The target was dihydrofolate reductase from Bacteroides, the enzyme that reduces dihydrofolate to tetrahydrofolate. Its site combined helices bearing charged side chains with loops rich in aromatic residues and proline.

Target sequence: MAKVKVVMAVTLDGFLPKENEHLMQWLKNDNRGFPRWRDGCTYPLFPHYPLLDLICQKNRESDSFIYLAEILDEETAELLRGLSLYKLVDEMIVYQVPVSYGTGFNLKNHFQPDNWMLCKIKSFRNNICCMRYKRVPDGKTL

The starting design, a 72-residue minibinder: NSDIEILGDAALEVKPEILKASWKVLRKTGDFEKAEREAERILEKKAYLMTEEERKAVKRLVERFFDFARAQ

Co-folded model of the target and the binder:
Amino acid sequence: MAKVKVVMAVTLDGFLPKENEHLMQWLKNDNRGFPRWRDGCTYPLFPHYPLLDLICQKNRESDSFIYLAEILDEETAELLRGLSLYKLVDEMIVYQVPVSYGTGFNLKNHFQPDNWMLCKIKSFRNNICCMRYKRVPDGKTL
Amino acid sequence: NSDIEILGDAALEVKPEILKASWKVLRKTGDFEKAEREAERILEKKAYLMTEEERKAVKRLVERFFDFARAQ
């Protein structure tokens, strides 16, 4: 079964970092940020991608096939909402940006209740942390 | 989608090879025509691993991804 990966950045308090956030330039351009995952995927998922087609393709394709969704703005956040609704995400890659916004575009509404297992964590000198979570299958406990 | 369902094991492995290579070209150049030429090159190189029906199905699946990518 093909793998669906999501990569995103969030503030300490769950907001989508603004494009002018200086650490977003590092995330977008450094090979330790989003480019790492972009370079490793088979094909990207674009906004408005037909999710019923993804379900069919995912079931037929091998584990070596990796779809990547990059969550960068409100439009790509809707892709996350759809992927979450159908429980299609196999791995969530979260870059935590070390700021608190208090208000803004909150990503919490783009998830469904689910369980995730932390598989790897890495911190960087710029105080960004990258956390990799794999989805826990339904009916299994942590 | 009947095209993915008719693919045997060899064609199922050729498809991700094509898409990965095409995506690499598109990512590096921003040029859809160059990425499509790379897809065609691999499809021709690997045609011996597939039936005519499978080759046409792989070609249609690859063309669909490009059509969607252009619409973004």

From the binder's second helix, Leu12, Pro16, Leu19 and Trp23 lay against the site, while Lys15 and Arg27 formed salt bridges. From its fourth, Phe65, Phe68 and Ala69 met the target's aromatic loops and Arg64 made another salt bridge. Both chains had a phenylalanine at position 65. All structures and binding changes here were computed predictions, not laboratory measurements.

The first step put phenylalanine in place of Trp23 and asparagine in place of Phe68, which together appeared to have no real effect on predicted binding. Residue 23 kept the target's Pro44 but traded Arg38 for Phe46. Asn68 gave up the target's His48 and Pro50 and gained a hydrogen bond to the backbone of Phe46. Gains and losses may have cancelled, and the starting sequence remained the working design.

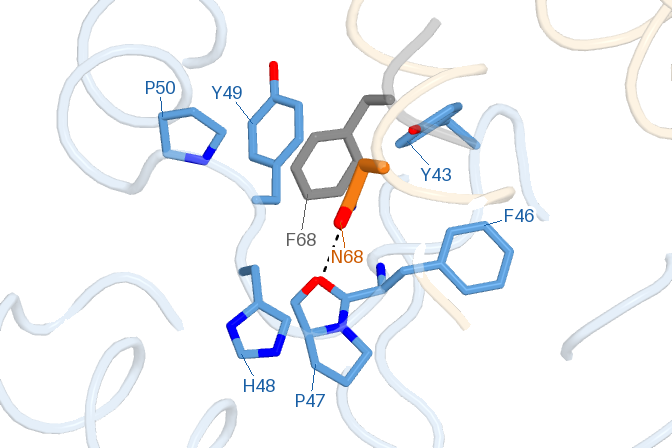
Asparagine (orange) in place of the binder's Phe68 (gray), with target residues including Phe46, His48, Tyr49 and Pro50 in blue. Here and below, any dashes link polar atoms that lie close in one sampled model; only those that persist from model to model count as bonds in the text.

Glutamate in place of Arg27, with isoleucine in place of Ala69, probably impaired binding in the prediction. Arg27 had paired with the target's Asp39, and Ala69 had touched its Phe46. The variant could not be placed reliably, so either charge repulsion at 27 or crowding at 69 could have been responsible. Neither mutation was kept.

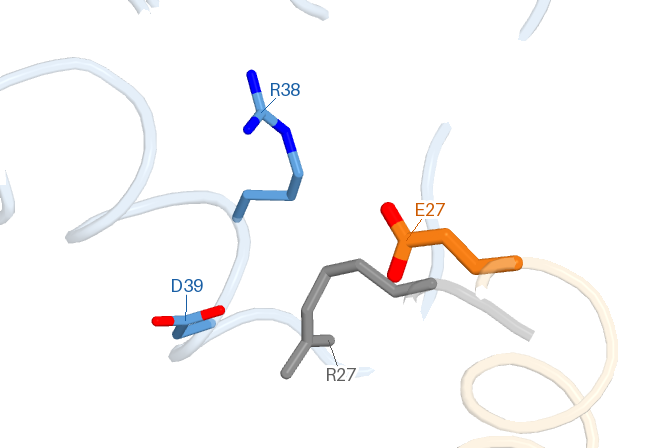
Glutamate in place of Arg27, beside the target's Arg38 and Asp39.

With histidine in place of Leu19, the modelled complex seemed far more tightly bound. Leucine had rested against the target's Tyr43 and Phe65; histidine kept both and also reached Thr42. A flat ring with polar nitrogens plausibly suited this mix of aromatic and hydroxyl-bearing neighbours better than a purely oily side chain. His19 entered the working design.

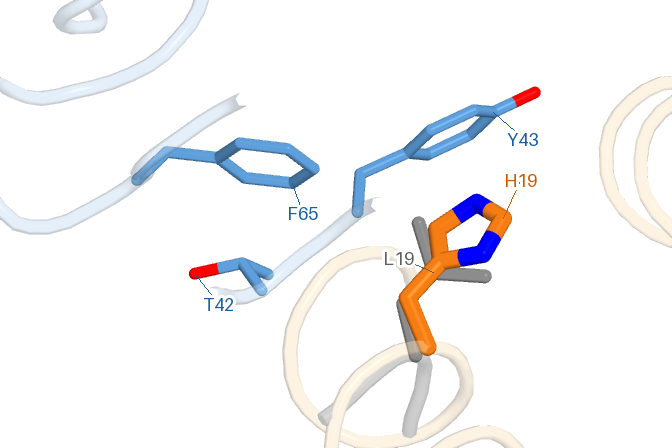
Histidine in place of Leu19, with the target's Thr42, Tyr43 and Phe65.

The predicted effect of threonine in place of Arg27: probable impairment, and a large one. Arginine had lain along the target's Arg38 and Asp39, forming a salt bridge with the latter, and without it no dependable binding arrangement emerged. Short, neutral threonine presumably lacked both the reach and the charge, a reading that also fitted the earlier glutamate. Arg27 stayed.

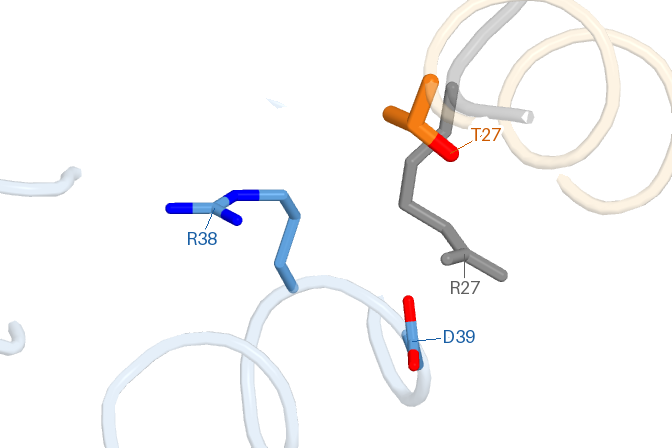
Threonine in place of Arg27, near the target's Arg38 and Asp39.

Put simply, phenylalanine in place of Trp23, this time alone, was predicted to make the binder stick less tightly. In the working design, tryptophan touched the target's Arg38, Cys41 and Pro44 and hydrogen-bonded to the Arg38 backbone. Phenylalanine, smaller and without a ring NH, kept only Pro44 and was dropped. The starting design had lacked that hydrogen bond, which may partly explain why the mutation was tolerated in the first step.

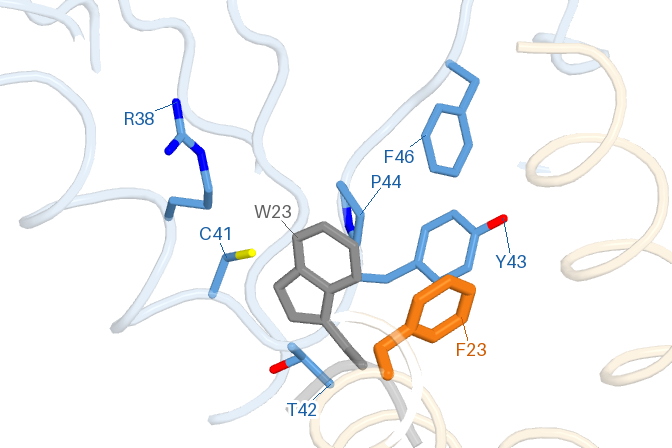
Phenylalanine in place of Trp23, among target residues including Arg38, Cys41 and Pro44.

Tyrosine in place of Phe68, with valine in place of Gln72, appeared to improve predicted binding. Tyr68 held on to the target's Tyr49 and Pro50 but left Phe46 and His48, while Val72 touched the target's Phe46 as glutamine had. These contacts did not readily explain the gain, and neither mutation could be credited alone. Both were carried forward.

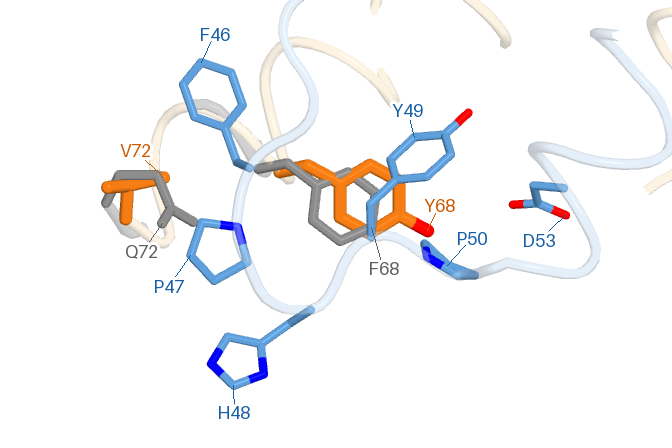
Tyrosine in place of Phe68 and valine in place of Gln72, with the target's Phe46 through Pro50 and Asp53.

Asparagine in place of Lys15, with isoleucine in place of the binder's Phe65, probably impaired binding severely, as modelled. Lys15 had made a salt bridge to the target's Glu61 and a hydrogen bond to its Gln57, while the phenylalanine ring had sat against the target's Tyr43, Pro44 and Phe46. The variant had no trustworthy placement, and the two effects could not be separated. Both mutations were discarded.

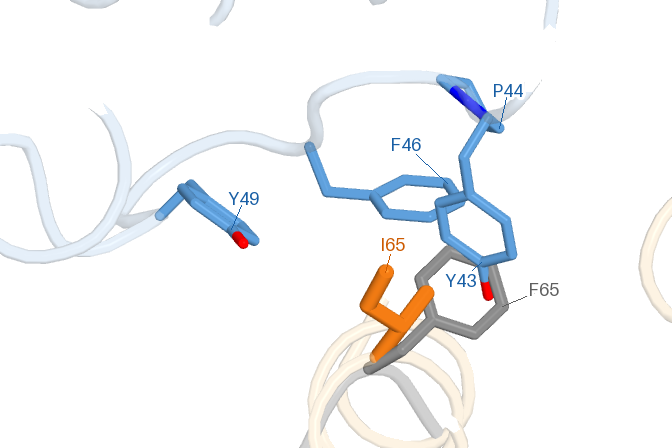
Isoleucine in place of the binder's Phe65, with the target's Tyr43, Pro44, Phe46 and Tyr49.

With tyrosine in place of Trp23, the computed complex seemed far more loosely bound, and its geometry became uncertain. Tyrosine is aromatic and can donate a hydrogen bond, but its hydroxyl sits quite differently from tryptophan's ring NH. It probably could not reproduce both the bond to the target's Arg38 backbone and the fit against Arg38 and Pro44. Trp23 remained.

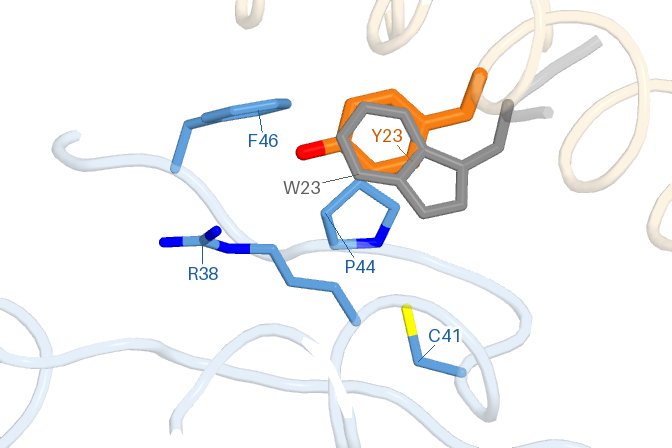
Tyrosine in place of Trp23, beside the target's Arg38, Cys41, Pro44 and Phe46.

The computed verdict on threonine in place of Lys15: a probable large impairment. The binder no longer settled convincingly on the target. Unlike the earlier pair, this step isolated position 15, suggesting that a short, neutral side chain could not replace lysine's links to the target's Glu61 and Gln57. The lysine was retained.

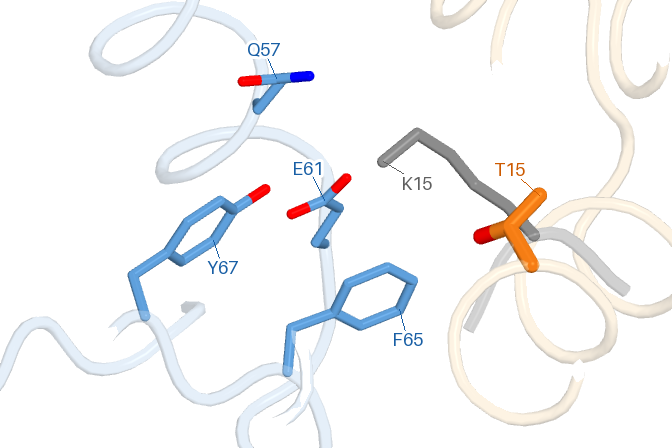
Threonine in place of Lys15, with the target's Gln57, Glu61, Phe65 and Tyr67.

In plain terms, alanine in place of Pro16 was expected to make the binder stick much more tightly. Both residues touched the target's Phe65. Elsewhere, the binder's Lys15 lost its hydrogen bond to the target's Gln57, and the binder's Lys20 left the target's Thr42, so the contacts did not account for the gain. Alanine favors helices whereas proline can distort them, and the second helix may have sat better as a result. Ala16 joined the working design.

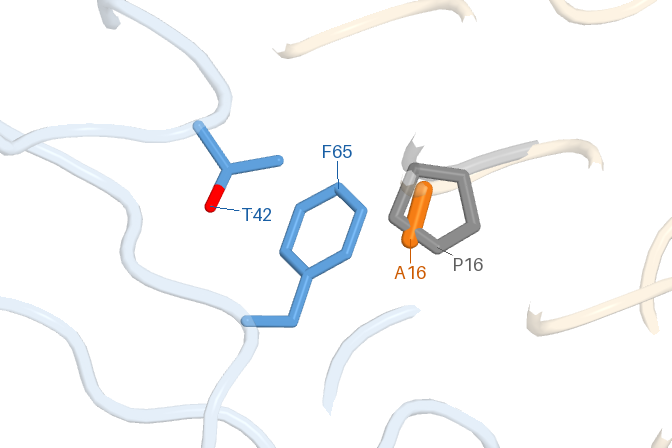
Alanine in place of Pro16, near the target's Thr42 and Phe65.

Valine in place of the binder's Phe65 appeared to impair predicted binding greatly. Where the ring had spanned the target's Tyr43, Pro44 and Phe46, valine reached only Tyr43, and the binder's Tyr68 also lost the target's Tyr49. The small, branched side chain probably left this hydrophobic patch underfilled. It was not adopted.

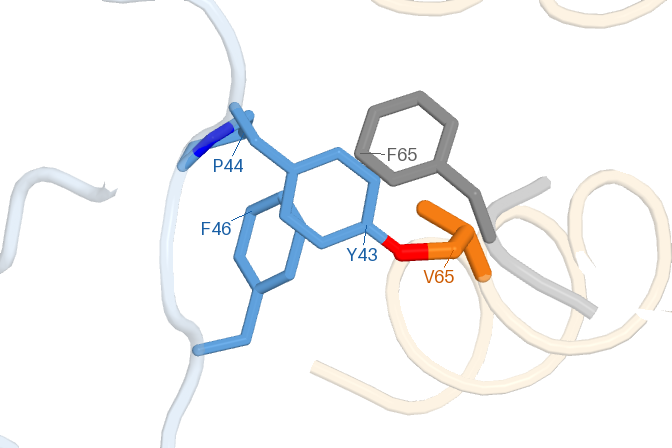
Valine in place of the binder's Phe65, with the target's Tyr43, Pro44 and Phe46.

Glycine in place of Trp23 probably weakened binding sharply, according to the prediction, which offered no reliable docked structure. The mutation removed the whole side chain that had covered the target's Arg38, Cys41 and Pro44 and bonded to its backbone. Glycine's flexibility may also have unsettled the helix. The working design kept tryptophan.

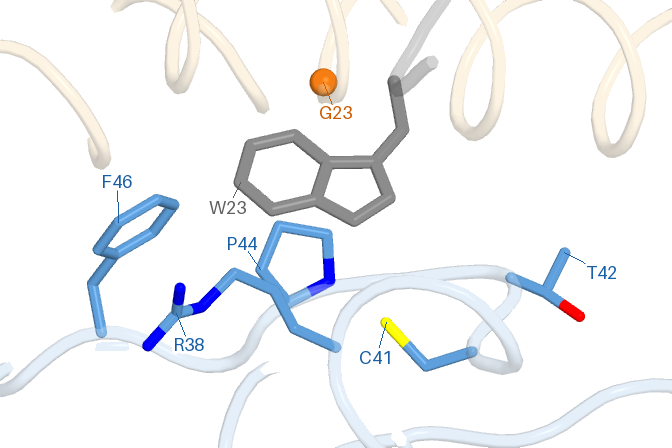
Glycine in place of Trp23, among target residues including Arg38, Cys41 and Pro44.

With alanine in place of Leu12 and methionine in place of Ala16, the modelled complex seemed much more loosely bound. Leu12 had leaned on the target's Arg60, and Ala16 on the target's Phe65. Shortening one may have removed useful packing, and lengthening the other may have caused crowding, but the variant's position was too uncertain to tell. The pair was set aside.

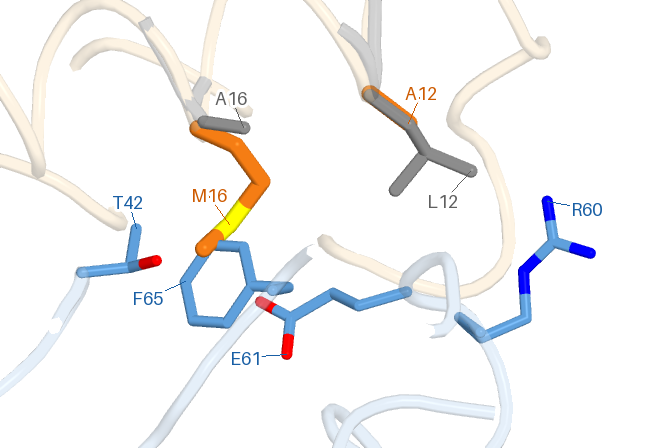
Alanine in place of Leu12 and methionine in place of Ala16, overlaid on the earlier design's pose, with the target's Thr42, Arg60, Glu61 and Phe65.

The prediction for glycine in place of both Ala16 and Arg64: probable impairment, by a wide margin. Gly16 only grazed the target's Thr42 and Phe65, and Gly64 gave up the salt bridge to the target's Asp53. The binder's His19 and Trp23 also lost packing against the target's Phe65 and Arg38, respectively. Lost contacts and floppier helices could both have contributed, and neither mutation was kept.

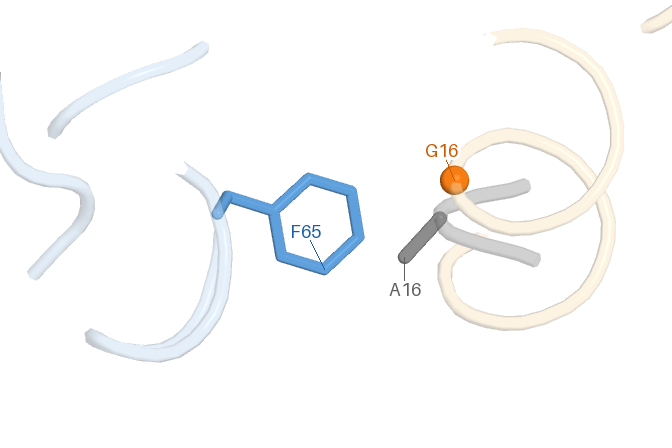
Glycine in place of Ala16, beside the target's Phe65.

Put simply, glutamine in place of Tyr68 was predicted to make the binder stick far less tightly. Glutamine touched the target's Phe46 instead of Tyr49 and Pro50. Farther away, the binder's Asp9 gained a salt bridge to the target's Arg60, but its Trp23 lost the backbone hydrogen bond, hinting that the binder had shifted. Tyr68 stayed. Its ring probably helped seat this design, although asparagine had been tolerated here alongside another mutation in the first step.

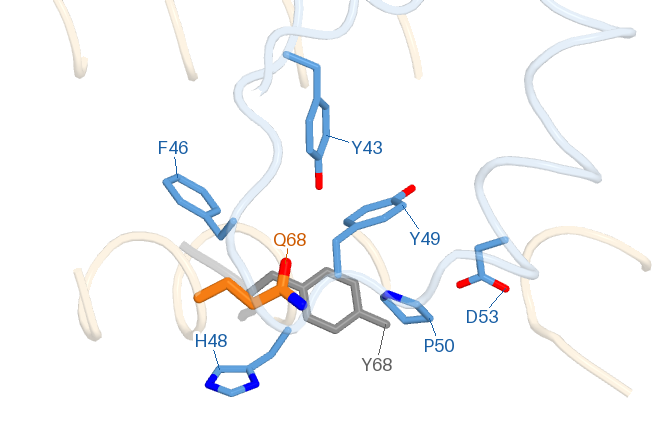
Glutamine in place of Tyr68, with target residues including Phe46, Tyr49 and Pro50.

Methionine in place of His19, with leucine in place of the binder's Phe65, appeared to impair computed binding heavily. Residue 19 exchanged the target's Thr42 for Tyr67, and residue 65 exchanged the target's Pro44 and Phe46 for Tyr49. Both new side chains still made contact, so hydrophobic character alone was apparently no substitute for the two rings, though the blame could not be divided. The working design was unchanged.

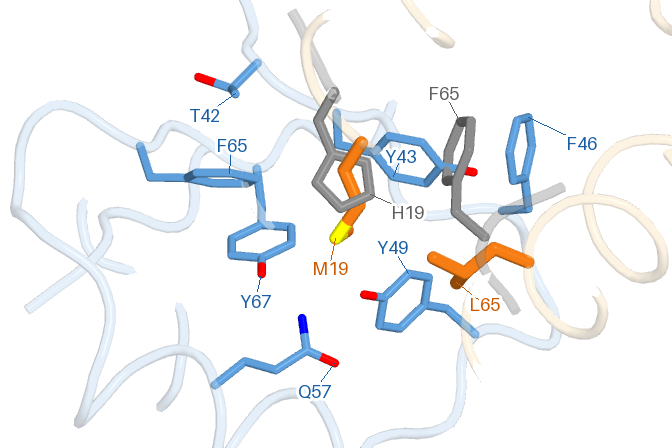
Methionine in place of His19 and leucine in place of the binder's Phe65, with target residues including Thr42, Tyr43, Phe46, Tyr49 and Tyr67.

Tyrosine in place of the binder's Phe65 probably impaired binding a great deal, as computed. The new ring kept the target's Phe46 but lost Tyr43 and Pro44. New contacts formed elsewhere, including a hydrogen bond from the binder's Lys15 to the target's Tyr43, but the binder's His19 and Trp23 both lost packing. The patch may have had no room or partner for the added hydroxyl, and phenylalanine was retained.

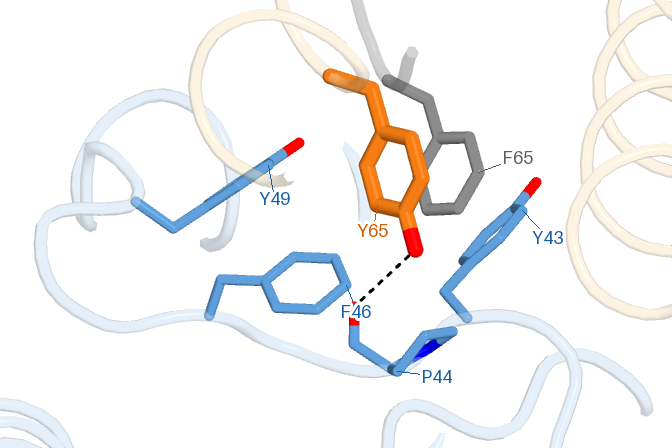
Tyrosine in place of the binder's Phe65, near the target's Tyr43, Pro44, Phe46 and Tyr49.

With serine in place of His19, the predicted complex seemed far more loosely bound. Serine hydrogen-bonded to the backbone of the target's Thr42 and still touched Tyr43, but no longer reached the target's Phe65. The binder's Trp23 also lost its hold on the target's Arg38 and Cys41. A new hydrogen bond apparently could not make up for the missing ring, and His19 stayed.

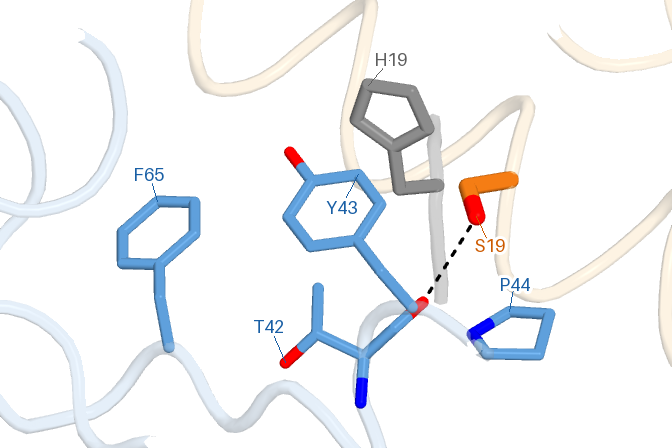
Serine in place of His19, with the target's Thr42, Tyr43, Pro44 and Phe65.

The best design overall carried alanine in place of Pro16, histidine in place of Leu19, tyrosine in place of Phe68 and valine in place of Gln72. It was predicted to bind far better than the start, with a confidently modelled interface.

Final sequence: NSDIEILGDAALEVKAEIHKASWKVLRKTGDFEKAEREAERILEKKAYLMTEEERKAVKRLVERFFDYARAV

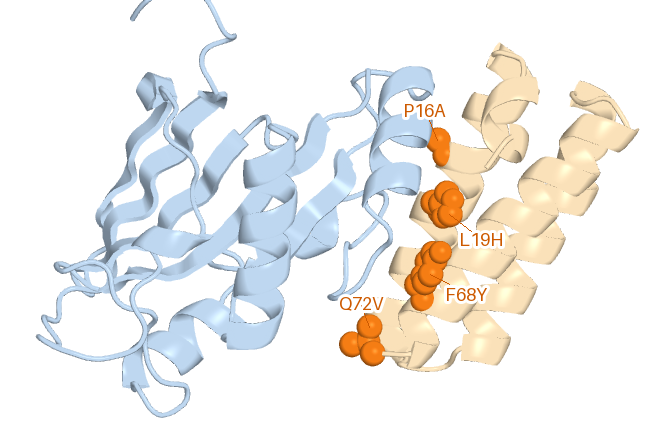
The whole final complex, with the target in pale blue, the binder in pale orange and the side chains that differ from the start as orange spheres.

Against this target, the predictions favored closely fitted rings flanked by long, positive side chains. On the binder's second helix, that meant histidine at 19 against the target's Thr42, Tyr43 and Phe65, and tryptophan at 23 to cover the target's Cys41 and Pro44 and bond to its Arg38 backbone. Small, helix-friendly alanine suited position 16, while Lys15 and Arg27 supplied the charge and reach for the target's Glu61 and Asp39.

On the fourth helix, they favored phenylalanine at 65 against the target's Tyr43, Pro44 and Phe46, and tyrosine at 68 against its Tyr49 and Pro50, though tyrosine's gain was seen only together with Val72. The binder's Leu12, Arg64 and Ala69 also made contact, but were never changed alone. The predictions argued against short, neutral residues at 15 or 27, smaller side chains at 19, 23 or 65, glutamine at 68, and even seemingly mild aromatic swaps at 23 or 65.